Designing a minibinder for a TIGR03067 domain

An aspartate on a strand, beside a patch of valines, marks the binding site on this TIGR03067 domain-containing protein from Spirochaetia. Loops bearing acidic residues and a lysine lie around it, and an 85-residue minibinder faces the site with its first two helices.

The target sequence: MGGGPQSDQETPLVPVPESLEERYLGHWSQGEDSECSISLIIERNDAGELTFRLSGARTAVSGHANATEQWIYLDEVASANFDASAGVLVFRNQGGPDNEPAISECDEKVIVLVPGKR

The starting binder: NNYSEEEKLKDLINERMQALFMVVVAPRATSSQRRRFWSMYPKAQRSPDALEEFIEFVRELAEGSPEGQRIVDELQRLLEERRRQ

The two are predicted to dock like this:
């Protein structure tokens, strides 16, 4: 009687277990009020590691990501803050005296990203 | 070079807008108010008129928050400086 065969393939009826990384997964793009064109794809590779692909009009960079409950860090390139209540990812595009912003062709210092269509 | 001064002002404005999120919006706003905050943010970065509307919105949320009101007042001064440029 060990192993009812059909119990192995049940549809989940409970919330997916919380993972700090799952809130960031997917395709993100600028919202309609932004003048910038930006695409951020966050996905897992075969080893389960969190990766990113960041694209702008003249920018293309990829790498590894590190996530916490409210923040995701895209290597040393950029960071973004997650606001679950609003359903947005607040991408920091702020340069400084020593650094250029990650999407240098974009004039917005903070780019509000929404779940994207691709 | 006006680029450096203008960029500094935009950075200060954005820093104050982010501070208002942390001090006022995150602890006090409803989900609807949070969504409105983020919907207004992009235009407020680019337009003094939109920043003025943003300030009016967050000032109401900051009622009863002395620290929030101080940050709103700082942002109002930065708006006035931006309009002089």
């Amino acid at each position: 009687m060990g192993g009812g065969p059909q119990s192995d393939q049940e549809t989940p009826l409970v919330p997916v277990p919380e993972s700090l990384e799952e809130r960031y997964l997917g395709h993100w793009s600028q919202g309609e009020d932004s003048e910038c064109s930006i695409s951020l794809i966050i996905e897992r590779n075969d080893a389960g590691e969190l990766t990113f692909r960041l694209s702008g009009a003249r920018t293309a960079v990829s790498g590894h990501a590190n996530a916490t409950e409210q923040w995701i860090y895209l290597d040393e390139v950029a960071s973004a803050n997650f606001d679950a209540s609003a359903g947005v990812l607040v991408f920091r595009n702020q340069g400084g005296p020593d650094n250029e912003p990650a999407i240098s062709e974009c004039d917005e210092k903070v780019i509000v990203l929404v779940p994207g269509k691709r | 070079n006006n680029y450096s001064e203008e960029e500094k002002l935009k950075d200060l404005i954005n820093e104050r807008m982010q501070a208002l999120f942390m001090v006022v919006v995150a602890p006090r706003a409803t989900s609807s108010q949070r969504r409105r905050f983020w919907s207004m943010y992009p235009k407020a970065q680019r337009s003094p008129d939109a920043l003025e509307e943003f300030i009016e919105f967050v000032r109401e949320l900051a009622e009863g928050s002395p620290e929030g009101q101080r940050i709103v007042d700082e942002l109002q001064r930065l708006l006035e400086e931006r309009r002089r440029q």

Every structure and outcome here is computed, and none is measured. Each variant is made from the parent sequence, the best design so far, and all mutations are in the binder.

What happens when helix 1 takes E7M, D11N, E15Y and Q18M? E7 and D11 form salt bridges with target K109, E15 grazes target Q94, and Q18 hydrogen-bonds to target R92. Predicted affinity is lower. Y15 and M18 rest against target Q94 and V110 respectively, but this packing probably fails to repay the lost salt bridges and hydrogen bond.

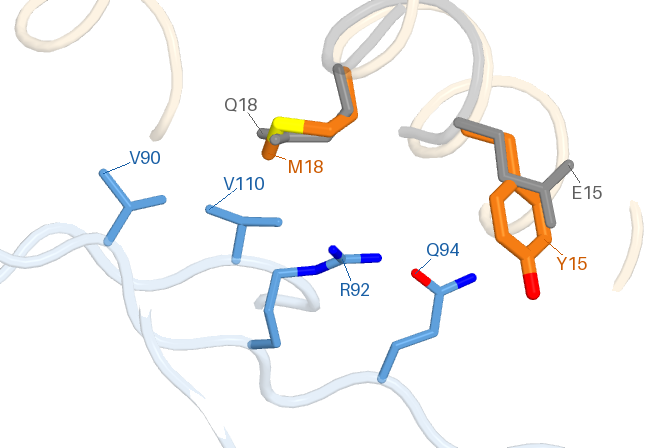
Q18M and E15Y near target V90, R92, Q94 and V110, with old side chains gray, new ones orange and target residues blue. The close-ups each come from a single predicted structure, whose polar contacts are dashed; only those that persist from model to model count as bonds in the text.

How does P42L fare, replacing a helix 2 proline that lies against target D33 and S34? The calculation strongly disfavors it. No reliable bound structure emerges, so contacts cannot explain the result.

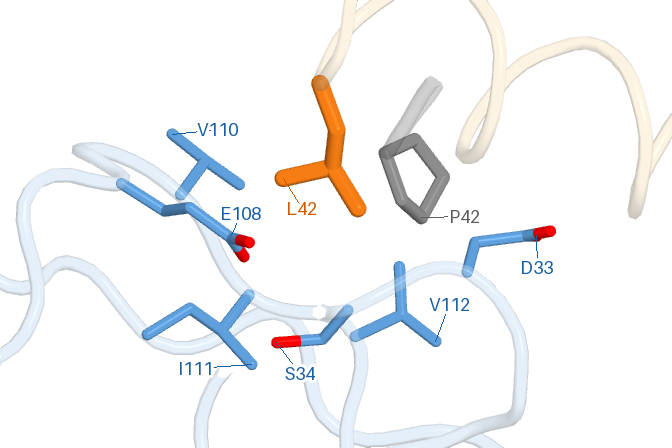
P42L near target D33, S34, V110 and V112.

What if P42L comes with F21H, S32E and R34H? F21 brushes target D83, R34 forms a salt bridge with it, and S32 has no steady partner. This variant underperforms the parent sequence in silico. Both histidines hydrogen-bond to target D83, and L42 meets target D33 and V112. The loss is milder than with P42L alone, suggesting that the leucine's effect depends on its company.

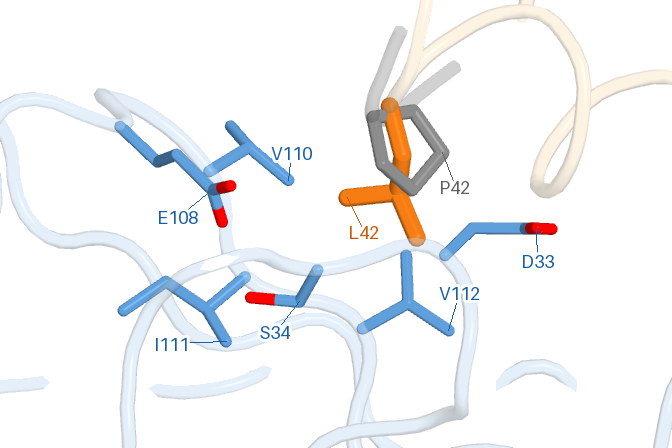
P42L amid target D33, S34, V110 and V112.

What follows from E7Y, W38Y, Q45N and R46L? E7 pairs with target K109. On helix 2, W38 hydrogen-bonds to target D83 and covers target V88, V90 and V112, Q45 bonds to the target backbone, and R46 pairs with target E35 and E108. Predicted affinity is far lower, with no dependable placement of the binder. Too many contacts change together to blame any one mutation.

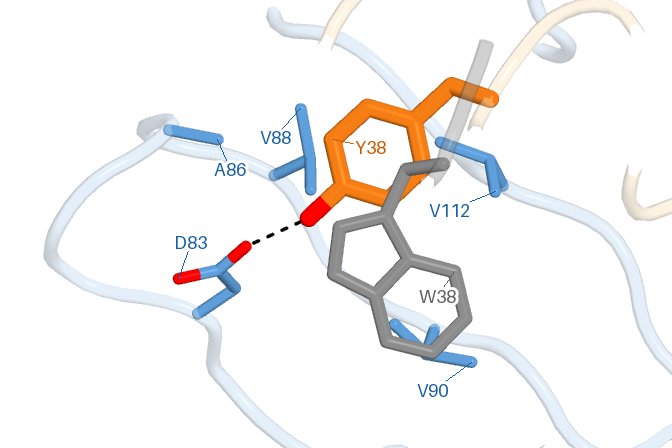
W38Y beside target D83, V88, V90 and V112.

And E7Q, N14F, F21L and R35N? E7 and N14 contact target K109, F21 skims target D83, and R35 leans on target A86. The variant is predicted to bind much more weakly, and its position is uncertain. Losing charge and adding bulk near the target lysine may contribute, though neither is tested alone.

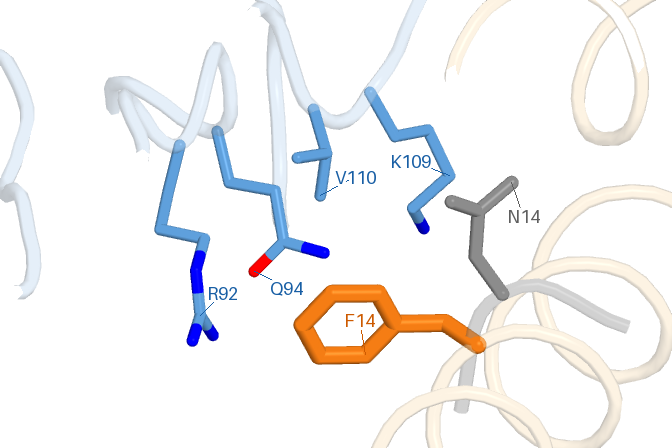
N14F near target R92, Q94 and K109.

What does Q45V do alone? The glutamine lies against target E108 and V110 and hydrogen-bonds to the backbone of target K109 and V110. The variant underperforms badly in silico and yields no trustworthy complex. Valine's short, nonpolar side chain cannot make those bonds, which is the likely cause.

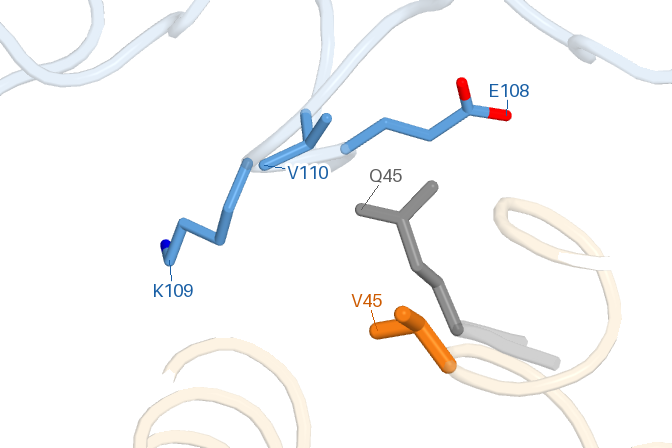
Q45V beside target E108, K109 and V110.

How about Y41V with R46K? Y41 covers target V110, while R46 pairs with target E35 and E108 and bonds to the backbone of target D33. Predicted affinity is much lower, and the binding arrangement is unresolved. Valine offers less surface than tyrosine and lysine fewer hydrogen-bond donors than arginine, so either could matter.

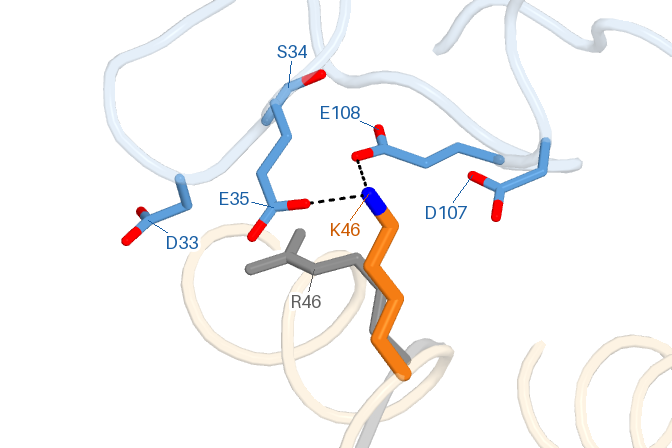
R46K near target D33, E35 and E108.

What comes of E15D, A26R, R34H and P42L? E15 grazes target Q94, A26 has no steady contact, R34 pairs with target D83, and P42 meets target D33 and S34. The calculation favors this variant, and it becomes the parent sequence. From helix 1, D15 forms a salt bridge with target R92 and a hydrogen bond with target Q94, while R26 reaches target Q70 and N81. H34 bonds to target D83, L42 touches target D33 and V112, and the unchanged N14 gains a bond to target Q94. Because R34H and P42L also appear in a disfavored variant, the new helix 1 contacts plausibly help, but no mutation is isolated.

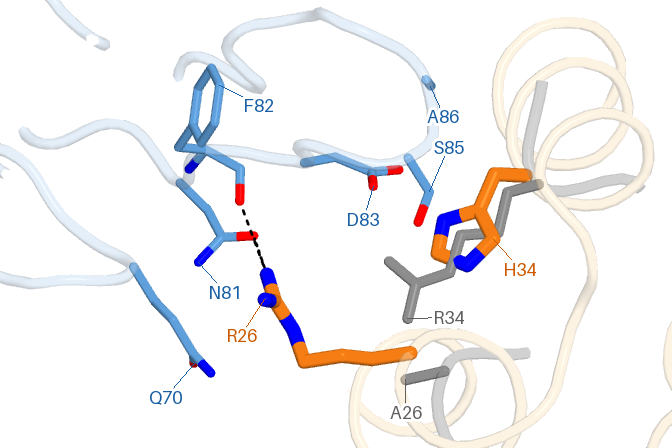
R34H and A26R with target Q70, N81, D83 and S85.

What is the effect of L42I, which shifts the branch of a side chain touching target D33 and V112? The variant is predicted to bind more tightly, and I42 is carried forward. It keeps those neighbors and adds target S34 and V110. Branching nearer the backbone seems to fit better between the loop and the valines.

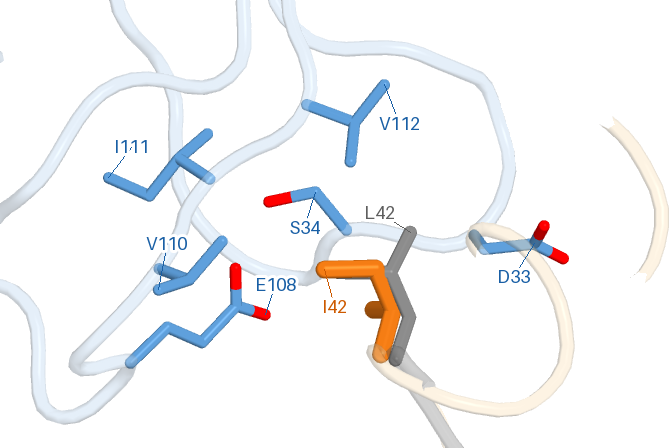
L42I among target D33, S34, V110 and V112.

Where do Y3R, K10Q, R26Y and R46K lead? Y3, in the binder's opening loop, rests on target G96 and P97, K10 brushes target K109, R26 bonds to target Q70, and R46 pairs with target E35 and E108. Predicted affinity falls sharply. Y26 still bonds to target Q70, but R3 and Q10 lack steady contacts and K46 loses the salt bridge to target E35. Binder E7 and N14 also lose polar bonds, so the damage may be cumulative.

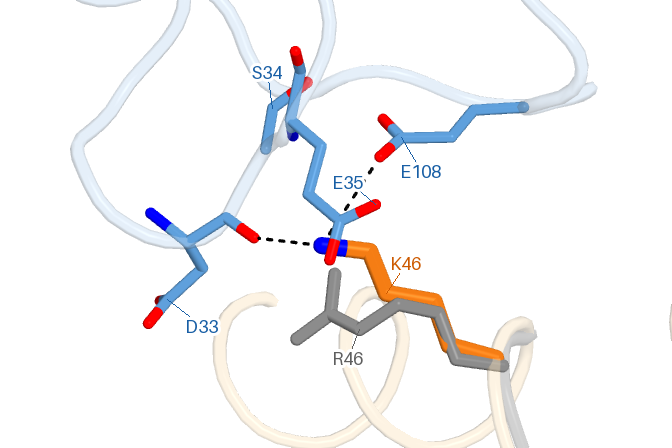
R46K beside target D33, S34, E35 and E108.

What about N14A, where the helix 1 asparagine hydrogen-bonds to target Q94 and lies against target K109? It is strongly disfavored by the calculation. Alanine scarcely reaches either residue, and binder I42 slips off target V110. The amide probably helps hold the binder in position.

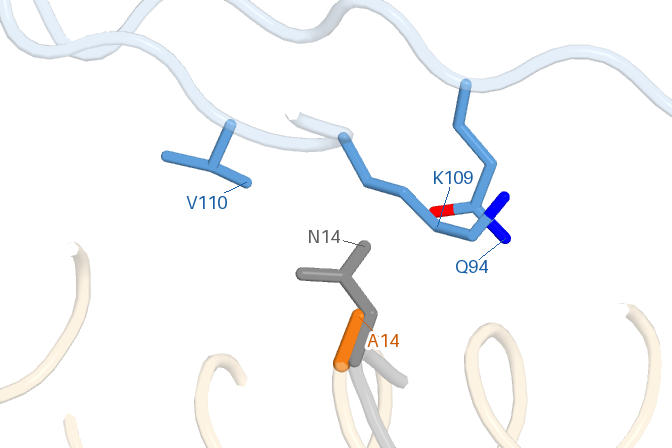
N14A near target Q94, K109 and V110.

How does the binder respond to N1Y, R35E, I42Y and K43R? N1 and K43 lightly touch target P97 and D33 respectively, R35 meets target A86, and I42 sits between loop and valines. The variant is predicted to bind far more weakly, without a credible bound arrangement. Tyrosine may crowd position 42, and the new glutamate may be repelled by this acidic site, but the effects cannot be separated.

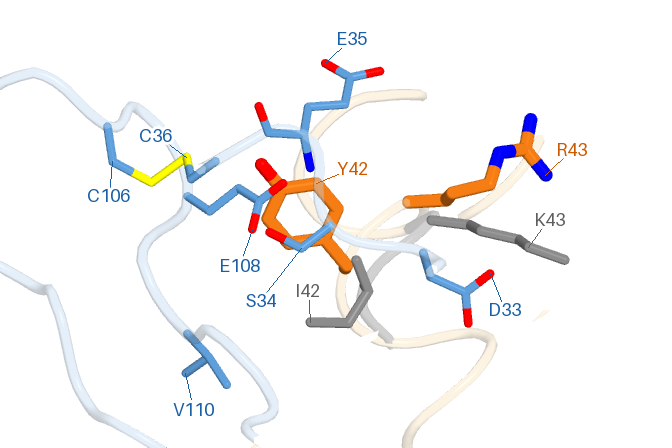
I42Y and K43R overlaid on the parent's pose, near target D33, S34, E35 and V110.

What does R46E do to the arginine's partnership with target E35 and E108? The variant greatly underperforms in silico. The salt bridges vanish, E46 sits near the negative charge of target E108, and binder I42 leaves target V110. Repulsion in place of attraction is the likely explanation.

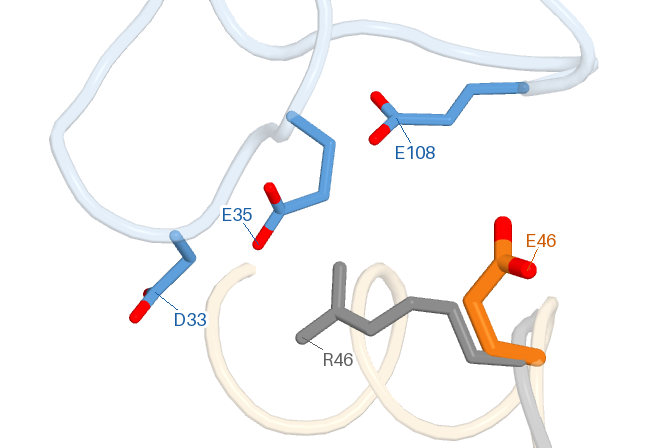
R46E with target D33, E35 and E108.

What if N14A, at the contact with target Q94 and K109, is joined by E81A, at a helix 4 position with no steady target contact? Predicted affinity is far lower. A14 rests on target K109 but cannot bond through its side chain to target Q94, again pointing to the missing amide.

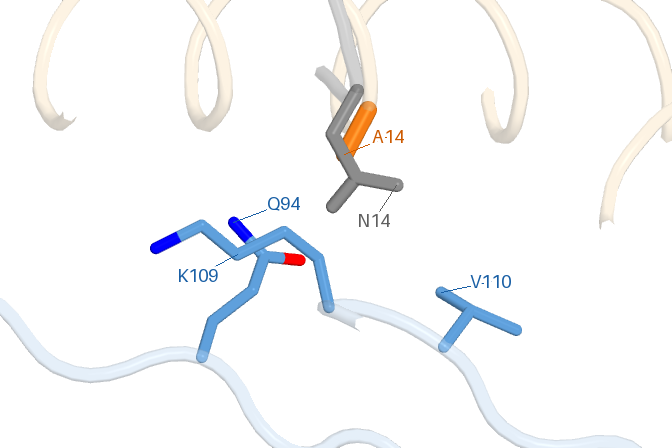
N14A beside target Q94, K109 and V110.

How do D11M and R46H work together? D11 touches target Q94 and forms a salt bridge with target K109, and R46 forms salt bridges with target E35 and E108. The variant outperforms the parent sequence in silico and takes its place. M11 lies against target Q94, H46 hydrogen-bonds to both glutamates, and the binder's opening loop adjusts its contacts with target G96 and P97. Hydrogen bonding can apparently stand in for a full positive charge at position 46, although either mutation could supply the gain.

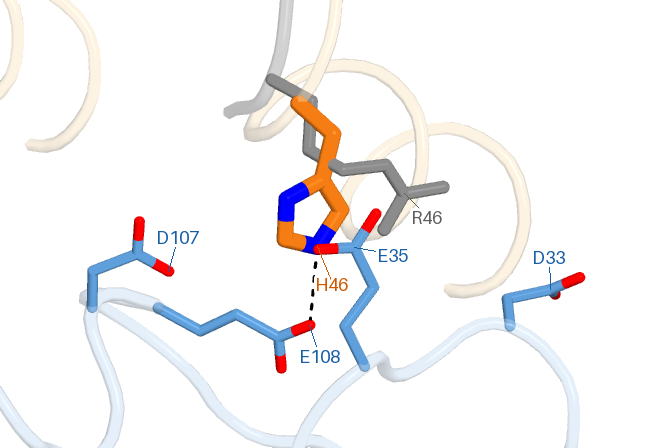
R46H near target D33, E35 and E108.

What happens with Q45K, where glutamine adjoins target E108 and bonds to the backbone of target K109 and V110? The calculation heavily disfavors it and cannot place the binder reliably. An amide both donates and accepts hydrogen bonds, whereas lysine's side chain only donates, so the nearby acid probably cannot compensate for a poor match to the backbone.

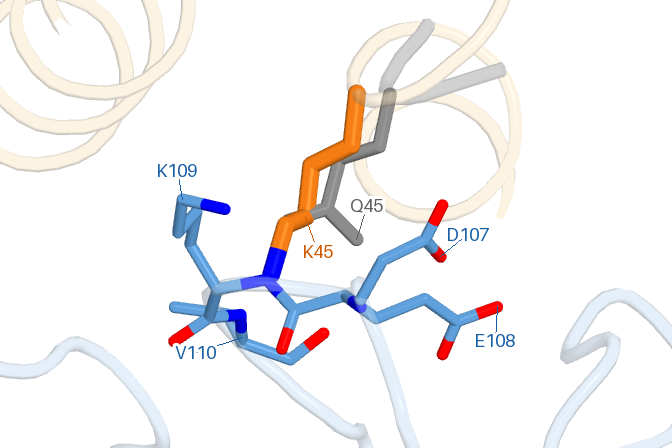
Q45K overlaid on the parent's pose, beside target E108, K109 and V110.

What of Y3F, E7K, F21N and I42M? Y3 bonds to the backbone of target G96, E7 pairs with target K109, F21 rests on target D83, and I42 spans target D33, S34, V110 and V112. Predicted binding is much weaker. M42 additionally reaches target E108 and I111, but F3 and K7 disengage, N21 only skims target D83, and binder N14 and D15 lose their bonds to target Q94. These losses likely outweigh any extra packing.

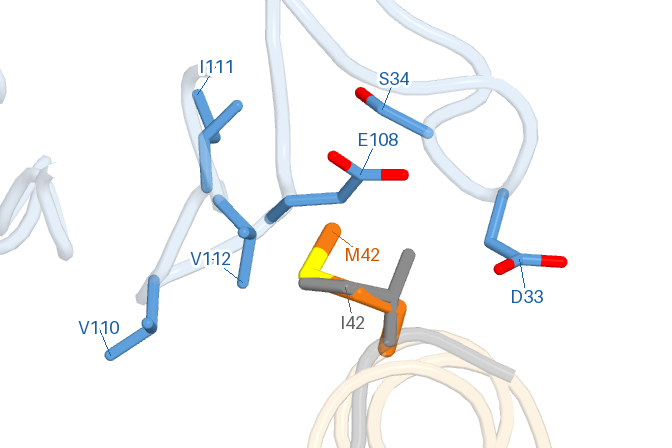
I42M among target D33, S34, E108, V110, I111 and V112.

How does H34N compare? The histidine hydrogen-bonds to target D83 and lies against target D83, S85 and A86. The variant underperforms by a wide margin in silico. N34 keeps the bond but packs only against target S85, while binder S31 and D15 lose bonds to the target's S85 backbone and Q94 respectively. The ring's shape therefore seems to matter alongside its hydrogen bonding.

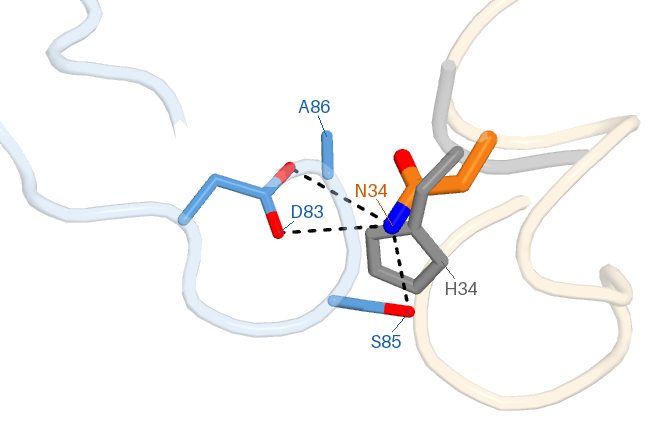
H34N with target D83, S85 and A86.

What results from Q18M, Y41R, I42F and Q45L? Q18 grazes target V90 and V110, Y41 and I42 press on target V110, and Q45 bonds to its backbone. Predicted affinity is far lower, with no convincing complex. The loss of Q45 could suffice, given the single mutations there, but the others may add to it.

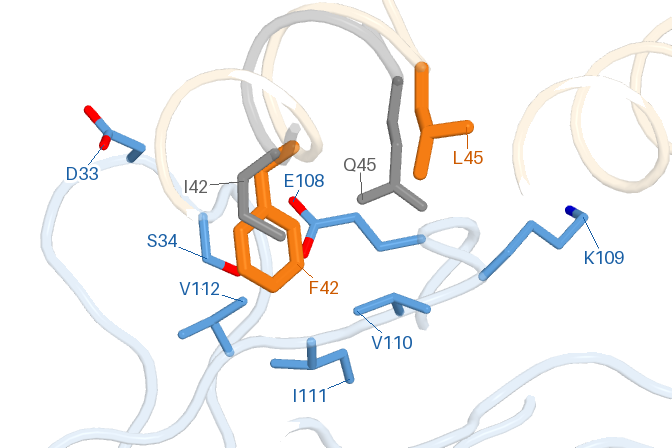
I42F and Q45L overlaid on the parent's pose, near target D33, E108, K109 and V110.

The best design overall carries D11M, E15D, A26R, R34H, P42I and R46H. It is predicted to bind far more tightly than the starting binder, with a confidently modelled interface.

Its sequence: NNYSEEEKLKMLINDRMQALFMVVVRPRATSSQHRRFWSMYIKAQHSPDALEEFIEFVRELAEGSPEGQRIVDELQRLLEERRRQ

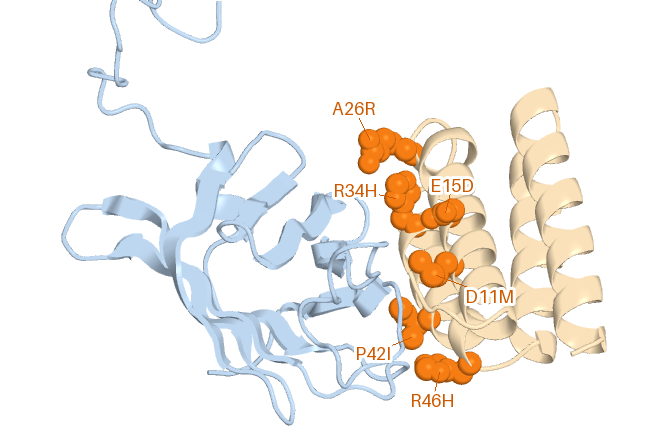
The final complex, with the target pale blue, the binder pale orange and side chains that differ from the start as orange spheres.

What, then, does this target want? On binder helix 2, the predictions favor glutamine at 45 to bond with the backbone of target K109 and V110, isoleucine at 42 between the target's D33 loop and valines, and histidine at 34 against target D83 and S85. Position 46 suits a hydrogen-bond donor, such as histidine or arginine, that engages both target E35 and E108. Aromatic W38 and Y41 cover the target's valines, though neither is tested alone.

On helix 1, the predictions favor asparagine at 14 for target Q94. The best design also has E7 facing target K109, M11 and D15 at target Q94, and R26 at target Q70, with support only from combined mutations.

The calculations argue against valine or lysine at binder position 45, alanine at 14, asparagine at 34 and negative charge at 46, and less certainly against aromatic rings at 42. They favor a well-fitted nonpolar center surrounded by polar side chains with the reach and shape to meet their partners.